Engineer: A phenylalanine on a strand of the target meets both a helix and a strand of our starting design. The target is UlaG, a bacterial L-ascorbate-6-phosphate lactonase, and the design is a 63-residue minibinder.

Target: MSKIQEITRESWILSTFPEWGTWLNEEIEQEVVPEGNFAMWWLGCVGVWIKTPGGANLCMDLWCGRGKSTKKVKDMVRGHQMANMAGVRKLQPNLRAAPMVLDPFAINEVDFILASHYHSDHIDVNVAAAIVNNPKLDHVKFVGPWHCAELWKNGVCLKSVLLL

Starting binder: GDDEEFSPESKKLIKKLSKAIQKFLSADDDDDDKIAKSFEDLKEVAKKLAKRNPFRKFIFPLS

Folding the sequences together gives this model.
């Protein structure tokens, strides 16, 4: 049994304590992009959502995992633009410096899940689980460098993987 | 949008991102080199724009 088949929305909520619910999911889903344009949303950390008028949805480097270990507090928020822009966050155990702004289990429309490299804050098992276990999303392509493709093929996701 | 203005640097990045999106979406699934190059261009430009303009929906021209 692959690890991603054990991940549910409930287990994800209990392990990560998401902050924004589904309001951004709903805004992205409802956006009708005018012809000749594209829409872009920053998803925190390095994640980006791009939507085109033809209905293509590209989601890059979405990170829906838990915050950093409490033992290395200086690594949690130092230098992150998101922490500075979202208001002052005191360094606290288990708090993400960049808020989690998207619920991966509430993604109803996406065409490409892009990962820039294999680290867990760029190739997130919770995002993969949400997409793979959603039958409405059988068409989704996972795109990333060779190490990301290997992680997806070796037990994370087998639906559709493009090698780079 | 509304009253916001983009710097010349941001406008240049937006045009580059638009080209990368079009290139990525037009790539043949079997053309790994073209897909890889388009992905790198998209990744780098999107990250730079995200750092400069967080937490906002942006509507940009494709051309």
């Amino acid at each position: 049994m692959s690890k991603i088949q054990e991940i549910t929305r409930e287990s994800w909520i209990l392990s990560t304590f998401p902050e924004w619910g589904t309001w951004l999911n709903e805004e992205i889903e409802q956006e009708v992009v005018p012809e000749g344009n594209f829409a872009m949303w920053w998803l925190g950390c390095v994640g980006v959502w791009i939507k085109t008028p033809g209905g293509a949805n590209l989601c890059m480097d979405l990170w829906c995992g838990r915050g950093k270990s409490t033992k290395k507090v200086k690594d949690m928020v130092r230098g992150h633009q998101m922490a500075n822009m979202a208001g002052v966050r005191k360094l606290q155990p288990n708090l993400r410096a960049a808020p989690m702004v998207l619920d991966p289990f509430a993604i109803n429309e996406v065409d490409f899940i892009l990962a820039s490299h294999y680290h867990s804050d760029h190739i997130d098992v919770n995002v993969a689980a949400a997409i793979v276990n959603n039958p409405k999303l059988d068409h989704v392509k996972f795109v990333g460098p060779w190490h990301c493709a290997e992680l997806w093929k070796n037990g994370v996701c087998l639906k559709s993987v493009l090698l780079l | 949008g509304d009253d916001e203005e983009f710097s010349p640097e941001s406008k240049k990045l937006i045009k580059k991102l638009s080209k990368a999106i079009q290139k990525f979406l037009s790539a043949d699934d079997d053309d790994d080199d073209k897909i890889a190059k388009s992905f790198e261009d998209l990744k780098e430009v999107a990250k730079k724009l995200a750092k400069r303009n967080p937490f906002r929906k942006f509507i940009f021209p494709l051309s």

Analyst: That is the target's F38. The binder lays two helices across the site, and its short strand pairs with the target's backbone at F38 and M40. Every structure and binding outcome here is computed, not measured. Each mutant is compared with the parent, the best design up to that point.

Engineer: Does K43M, in the binder's second helix, help or hurt predicted binding?

Analyst: It helps, and this mutant becomes the parent. The lysine lies against the target's M60 and S116. Methionine keeps those contacts and adds the target's L114 and A115. An uncharged chain of similar length probably suits this largely nonpolar patch better.

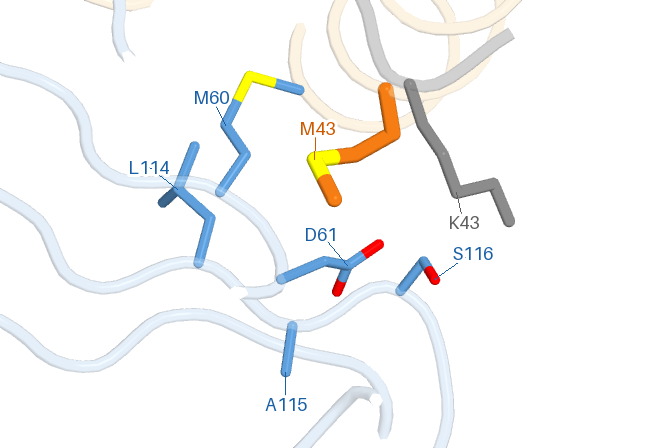
K43M near target M60, D61, L114, A115 and S116, with the old side chain gray, the new one orange and the target's residues blue. Only one of the repeated predictions is pictured each time, with dashes for its possible hydrogen bonds; the text follows the consensus of the predictions, so the two can differ.

Engineer: With A50E in the second helix and F60I in the strand, is the binder predicted to attach better?

Analyst: No, far less well, and the mutant has no reliable docked position. In the parent, A50 just brushes the target's M40, W42 and V48, while F60 rests on the target's F38 and M40. A charge beside those nonpolar residues could be costly, as could losing the ring, but the effects can't be separated.

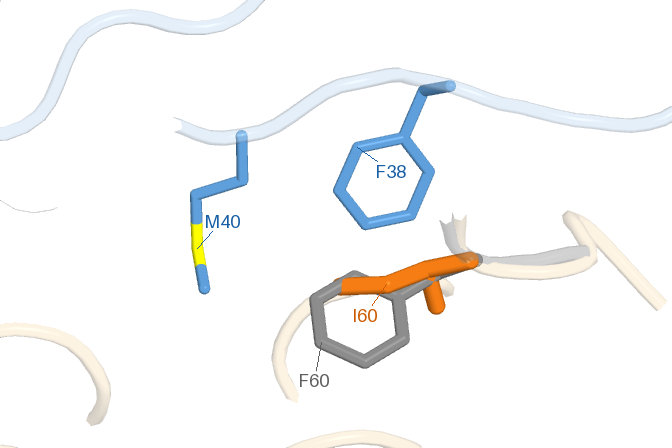
F60I beside target F38 and M40.

Engineer: Should I expect D33A, in the second helix, to leave binding intact or change it?

Analyst: Expect it to stay intact. Neither aspartate nor alanine makes lasting contact with the target here, so the charge seems to matter little. The parent stays.

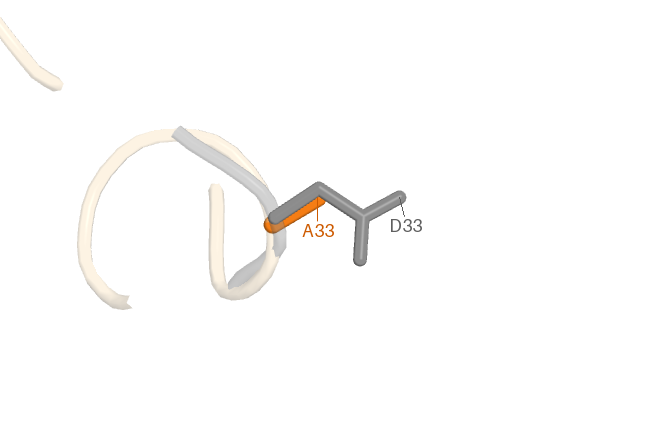
D33A, with no target residue near enough to draw.

Engineer: Which direction does predicted binding move with I59F, in the strand?

Analyst: It stays about flat, so the parent keeps isoleucine. That side chain touches the target's N37 and A39. Phenylalanine keeps A39 and trades N37 for the target's E31 and P34, apparently an even exchange.

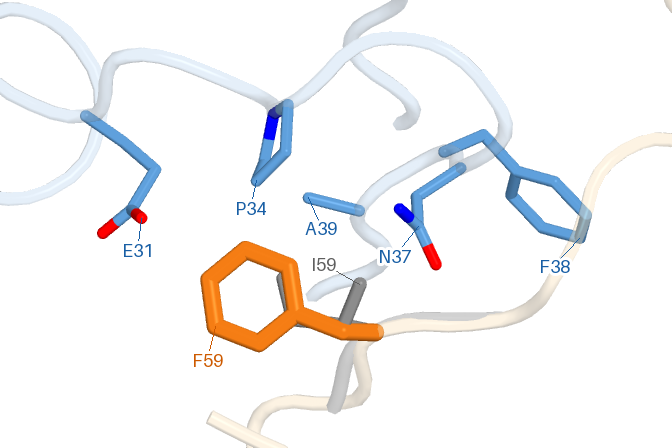
I59F among target E31, P34, N37, F38 and A39.

Engineer: Weaker or stronger, as modelled: the binder with E40I in the second helix and F60L in the strand?

Analyst: Stronger, and both mutations carry forward. Binder position 40 has no steady contact before or after. Leucine at 60 keeps the backbone hydrogen bond and side-chain contact with the target's F38, but loses the target's M40. These contacts don't explain the gain, and neither mutation can claim it alone.

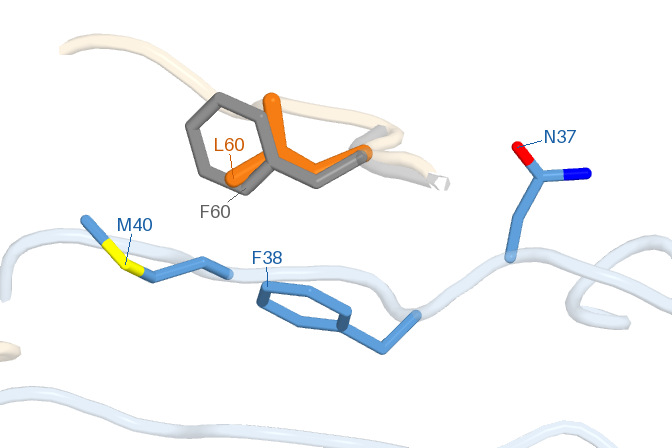
F60L beside target N37, F38 and M40.

Engineer: Following I59A, how does the binder compare with the parent?

Analyst: It is predicted to bind worse. In this parent, isoleucine covers the target's P34, N37 and A39, whereas alanine only grazes the target's N37 and F38. Since phenylalanine is tolerated, the position seems to need nonpolar bulk more than one exact shape.

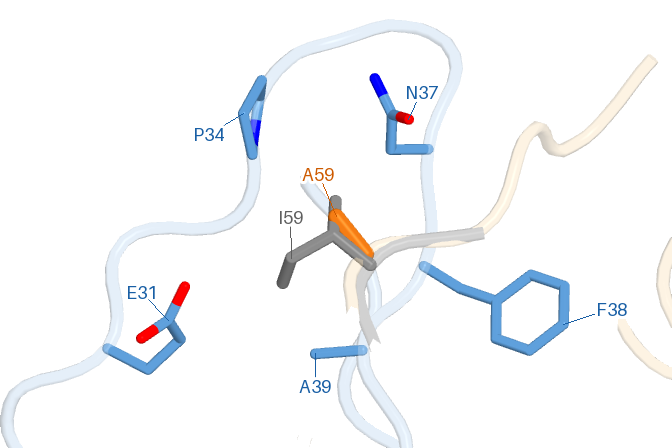
I59A among target E31, P34, N37, F38 and A39.

Engineer: Does L60M help or hurt in the prediction?

Analyst: It hurts, so leucine stays. Methionine preserves the hydrogen bond and packing with the target's F38 and even reaches the target's M40. The contacts don't account for the loss, and touching more of the target is evidently no guarantee of improvement.

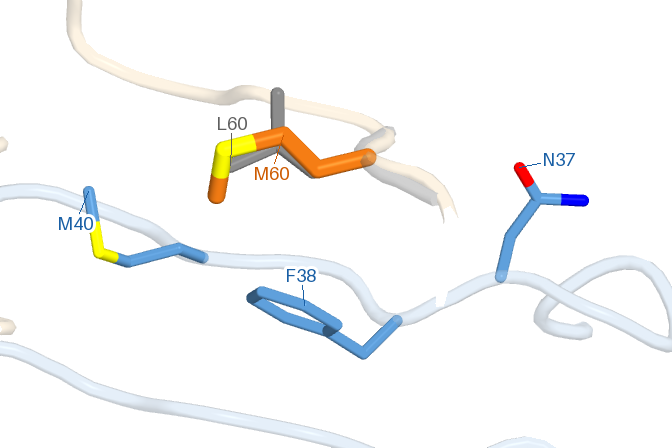
L60M beside target N37, F38 and M40.

Engineer: After F24H in the first helix and K57I in the strand, is the binder expected to attach better?

Analyst: No, much less well. F24 nestles against the target's L58, F112, L114 and V143, and the smaller, more polar histidine retains only F112. Isoleucine at 57 still touches the target's W41 but cannot form lysine's salt bridge to the target's E31. Either loss could contribute.

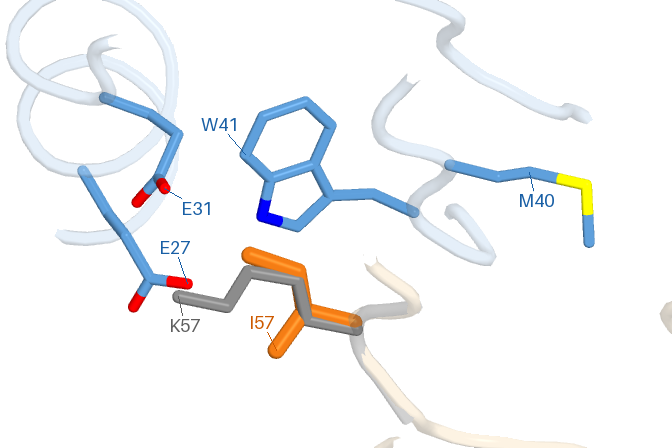
K57I near target E27, E31, M40 and W41.

Engineer: Should I expect F39Y in the second helix, with R56M in the loop before the strand, to change binding?

Analyst: Yes, for the worse in the prediction. The binder's F39 lies on the target's L114, V143, G144, P145 and L163. Tyrosine hydrogen-bonds to the backbone of the target's A115 but gives up L114, P145 and L163. Position 56 goes from glancing contact to a backbone hydrogen bond with the target's W42. The new bonds may not repay the lost packing, though the blame can't be assigned to one mutation.

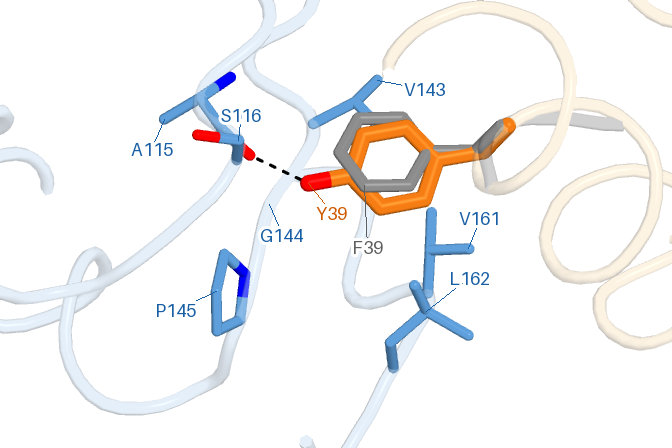
F39Y near target A115, S116, V143, G144 and P145.

Engineer: Where does modelled binding go with L60E and, in the tail after the strand, L62R?

Analyst: Sharply downward. Both leucines lie on the target's F38, and their backbones bond to the target's F38 and G36 respectively. Glutamate still touches F38, but its hydrogen bond shifts to the target's N37. Arginine loses the G36 bond and hardly meets the target. Together, the charged residues seem to disturb the pairing along this edge.

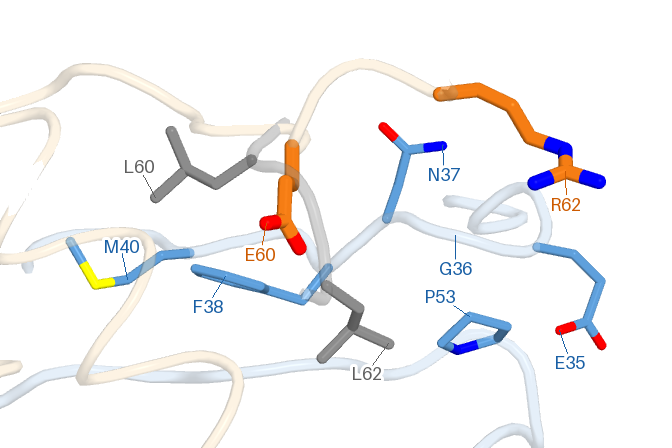
L60E and L62R near target G36, N37, F38, M40 and P53.

Engineer: Is the binder with P61I, in the strand, predicted to be weaker or stronger?

Analyst: Weaker. Proline only skims the target's G36, N37 and F38, while isoleucine settles against N37, so contacts don't explain it. Proline's rigid ring may help hold the backbone in shape between the two leucines.

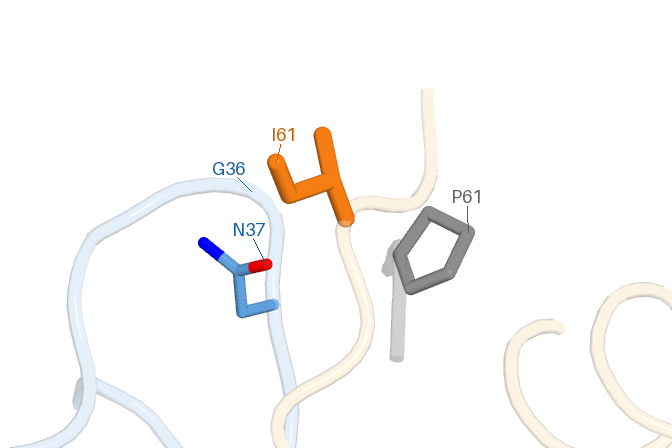
P61I beside target G36 and N37.

Engineer: Following F24D, how does predicted binding compare with the parent's?

Analyst: It is far worse. Aspartate keeps none of the ring's contacts with the target's L58, F112, L114 and V143. The binder's F39 shifts onto L58 and F112, without rescuing the result. This mutation stands alone, so it ties the loss to position 24, probably because a short, charged side chain cannot cover that hydrophobic patch.

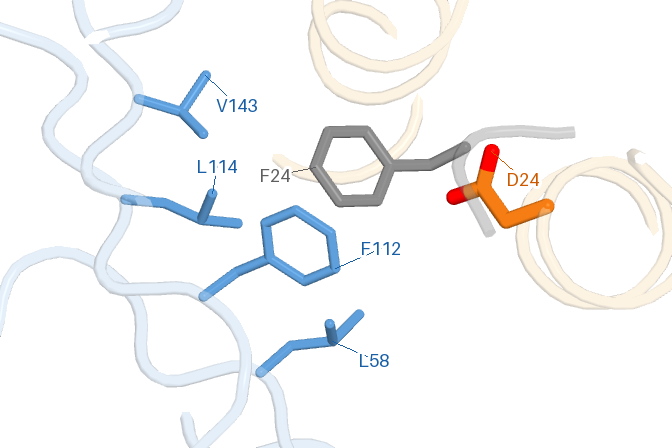
F24D facing target L58, F112, L114 and V143.

Engineer: Is L42N, in the second helix, expected to help or hurt?

Analyst: Hurt. Leucine leans on the target's M60, while asparagine finds no stable partner. The binder's F24 and F39 also both lose the target's V143, which suggests that the leucine supports the packing around it.

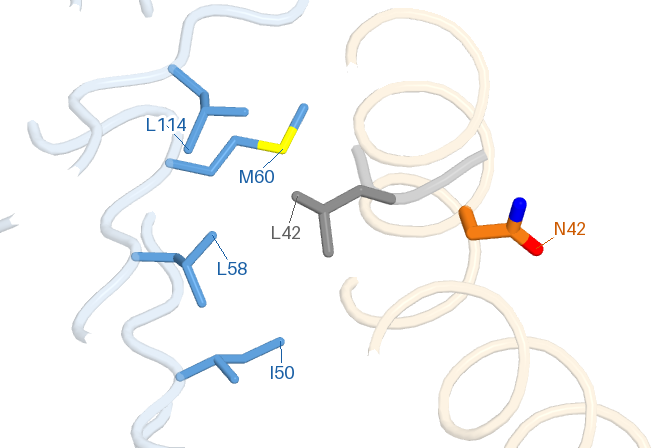
L42N near target I50, L58, M60 and L114.

Engineer: With F58A, in the strand, does the modelled binder attach better than before?

Analyst: Yes, and this mutant is the new parent. Either residue makes a backbone hydrogen bond to the target's M40, which needs no ring. With alanine, the binder's F55 gains the target's M40, its L25 the target's L58, and its R56 the target's W23. Removing the bulk may let other residues settle closer.

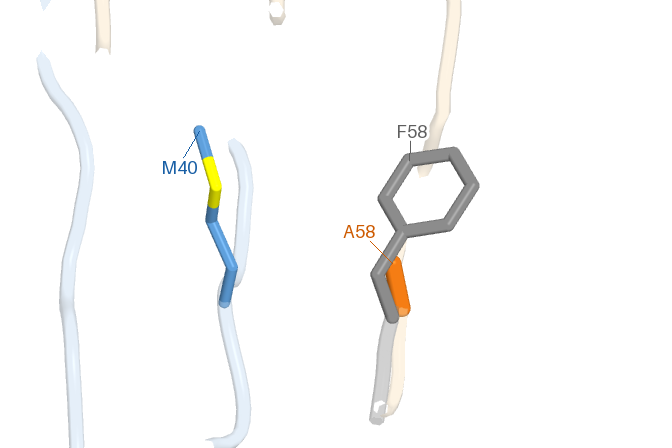
F58A beside target M40.

Engineer: Should I expect F55D in the loop, with L60I, to leave binding intact?

Analyst: No, expect a large change for the worse. F55 lies on the target's M40 and W42, while aspartate just grazes W42. Isoleucine at 60 keeps leucine's hydrogen bond and its contacts with the target's F38 and M40. That points to the lost ring, but isoleucine isn't cleared, since both mutants carrying it at 60 fare badly.

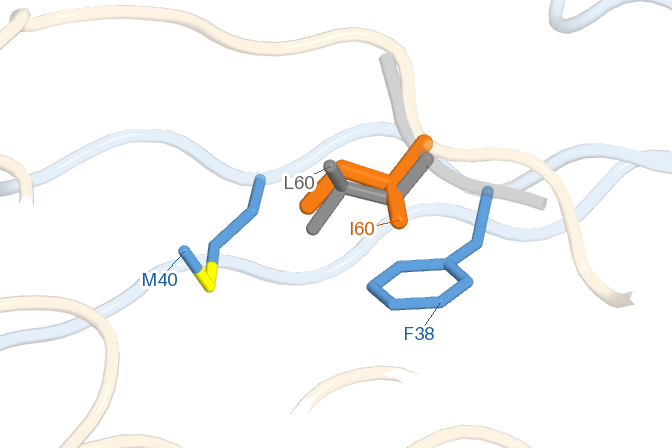
L60I beside target F38 and M40.

Engineer: Which way does predicted binding move with L17I in the first helix and A46G in the second?

Analyst: Upward, and both join the parent. Isoleucine keeps the target's F38 but releases its M40 and I50. Glycine is left with only a light touch on the target's M60, where alanine packs. Meanwhile the binder's I14 gains the target's M40, and its F24 and L25 shift contacts. The helices may sit better overall, but the contacts give no clear reason, and neither mutation is tested alone.

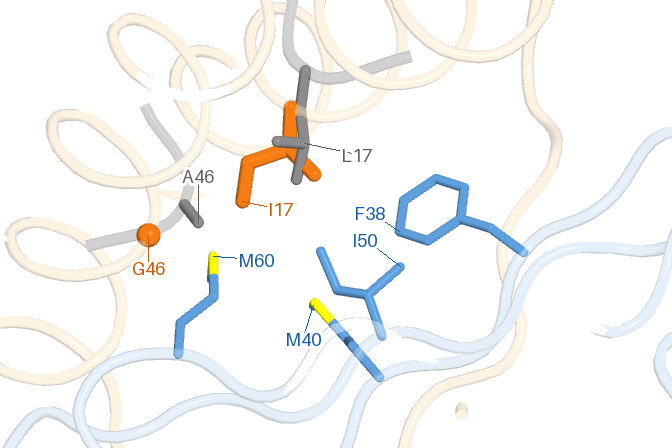
L17I and A46G near target F38, M40, I50 and M60.

Engineer: Weaker or stronger, in the prediction: the binder with F24Y and L60V?

Analyst: Neither, so the parent stays. Tyrosine keeps the target's F112 but loses its A56 and L58. Valine keeps the hydrogen bond and packing with the target's F38 but loses its M40. The pair is tolerated, perhaps because a large ring remains at 24 and a nonpolar residue at 60.

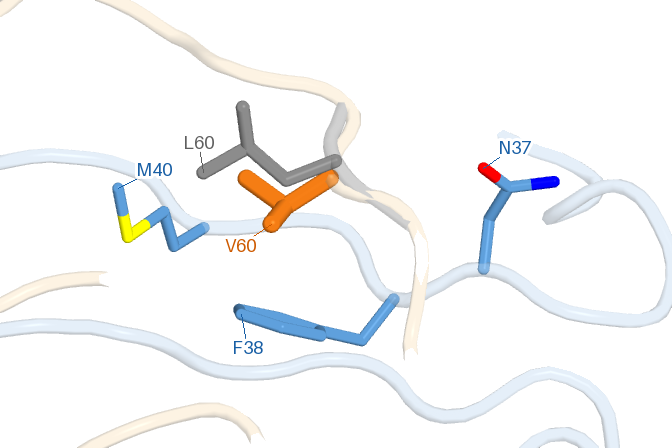
L60V beside target N37, F38 and M40.

Engineer: Which design is best overall?

Analyst: The one carrying L17I, E40I, K43M, A46G, F58A and F60L. It is predicted to bind far better than the start, with a confidently modelled interface in which the binder's I40 now touches the target's L164.

Final binder: GDDEEFSPESKKLIKKISKAIQKFLSADDDDDDKIAKSFIDLMEVGKKLAKRNPFRKAILPLS

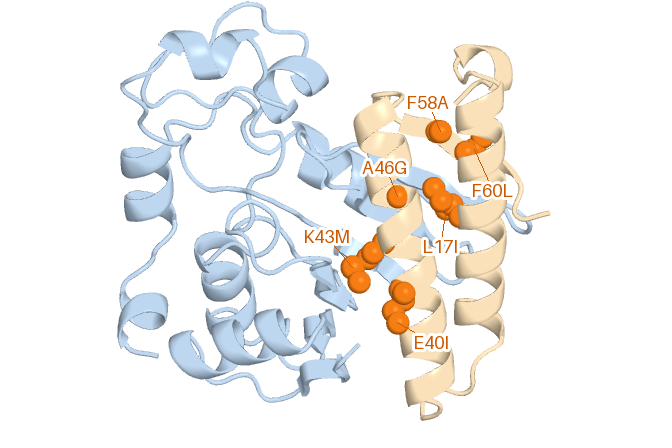
The whole final complex, with the target pale blue, the binder pale orange and the side chains that differ from the start as orange spheres.

Engineer: What does this target want from a binder?

Analyst: The predictions favor nonpolar helix faces next to a paired strand. On the helices, they favor a large aromatic ring at binder position 24 against the target's L58 and F112, leucine at 42 against its M60, and methionine over lysine at 43 by its M60 and L114.

Along the strand and tail, binder positions 58, 60 and 62 bond to the backbone of the target's M40, F38 and G36. The favored residues are a small alanine at 58, a bulky nonpolar one at 59, leucine at 60 and proline at 61. With less certainty, because they change only in paired mutations, the predictions favor keeping the binder's F39, F55 and L62 for packing, and its K57 opposite the target's E31.

They argue against charged or small polar residues on the hydrophobic patches, and against assuming that an extra contact improves the fit.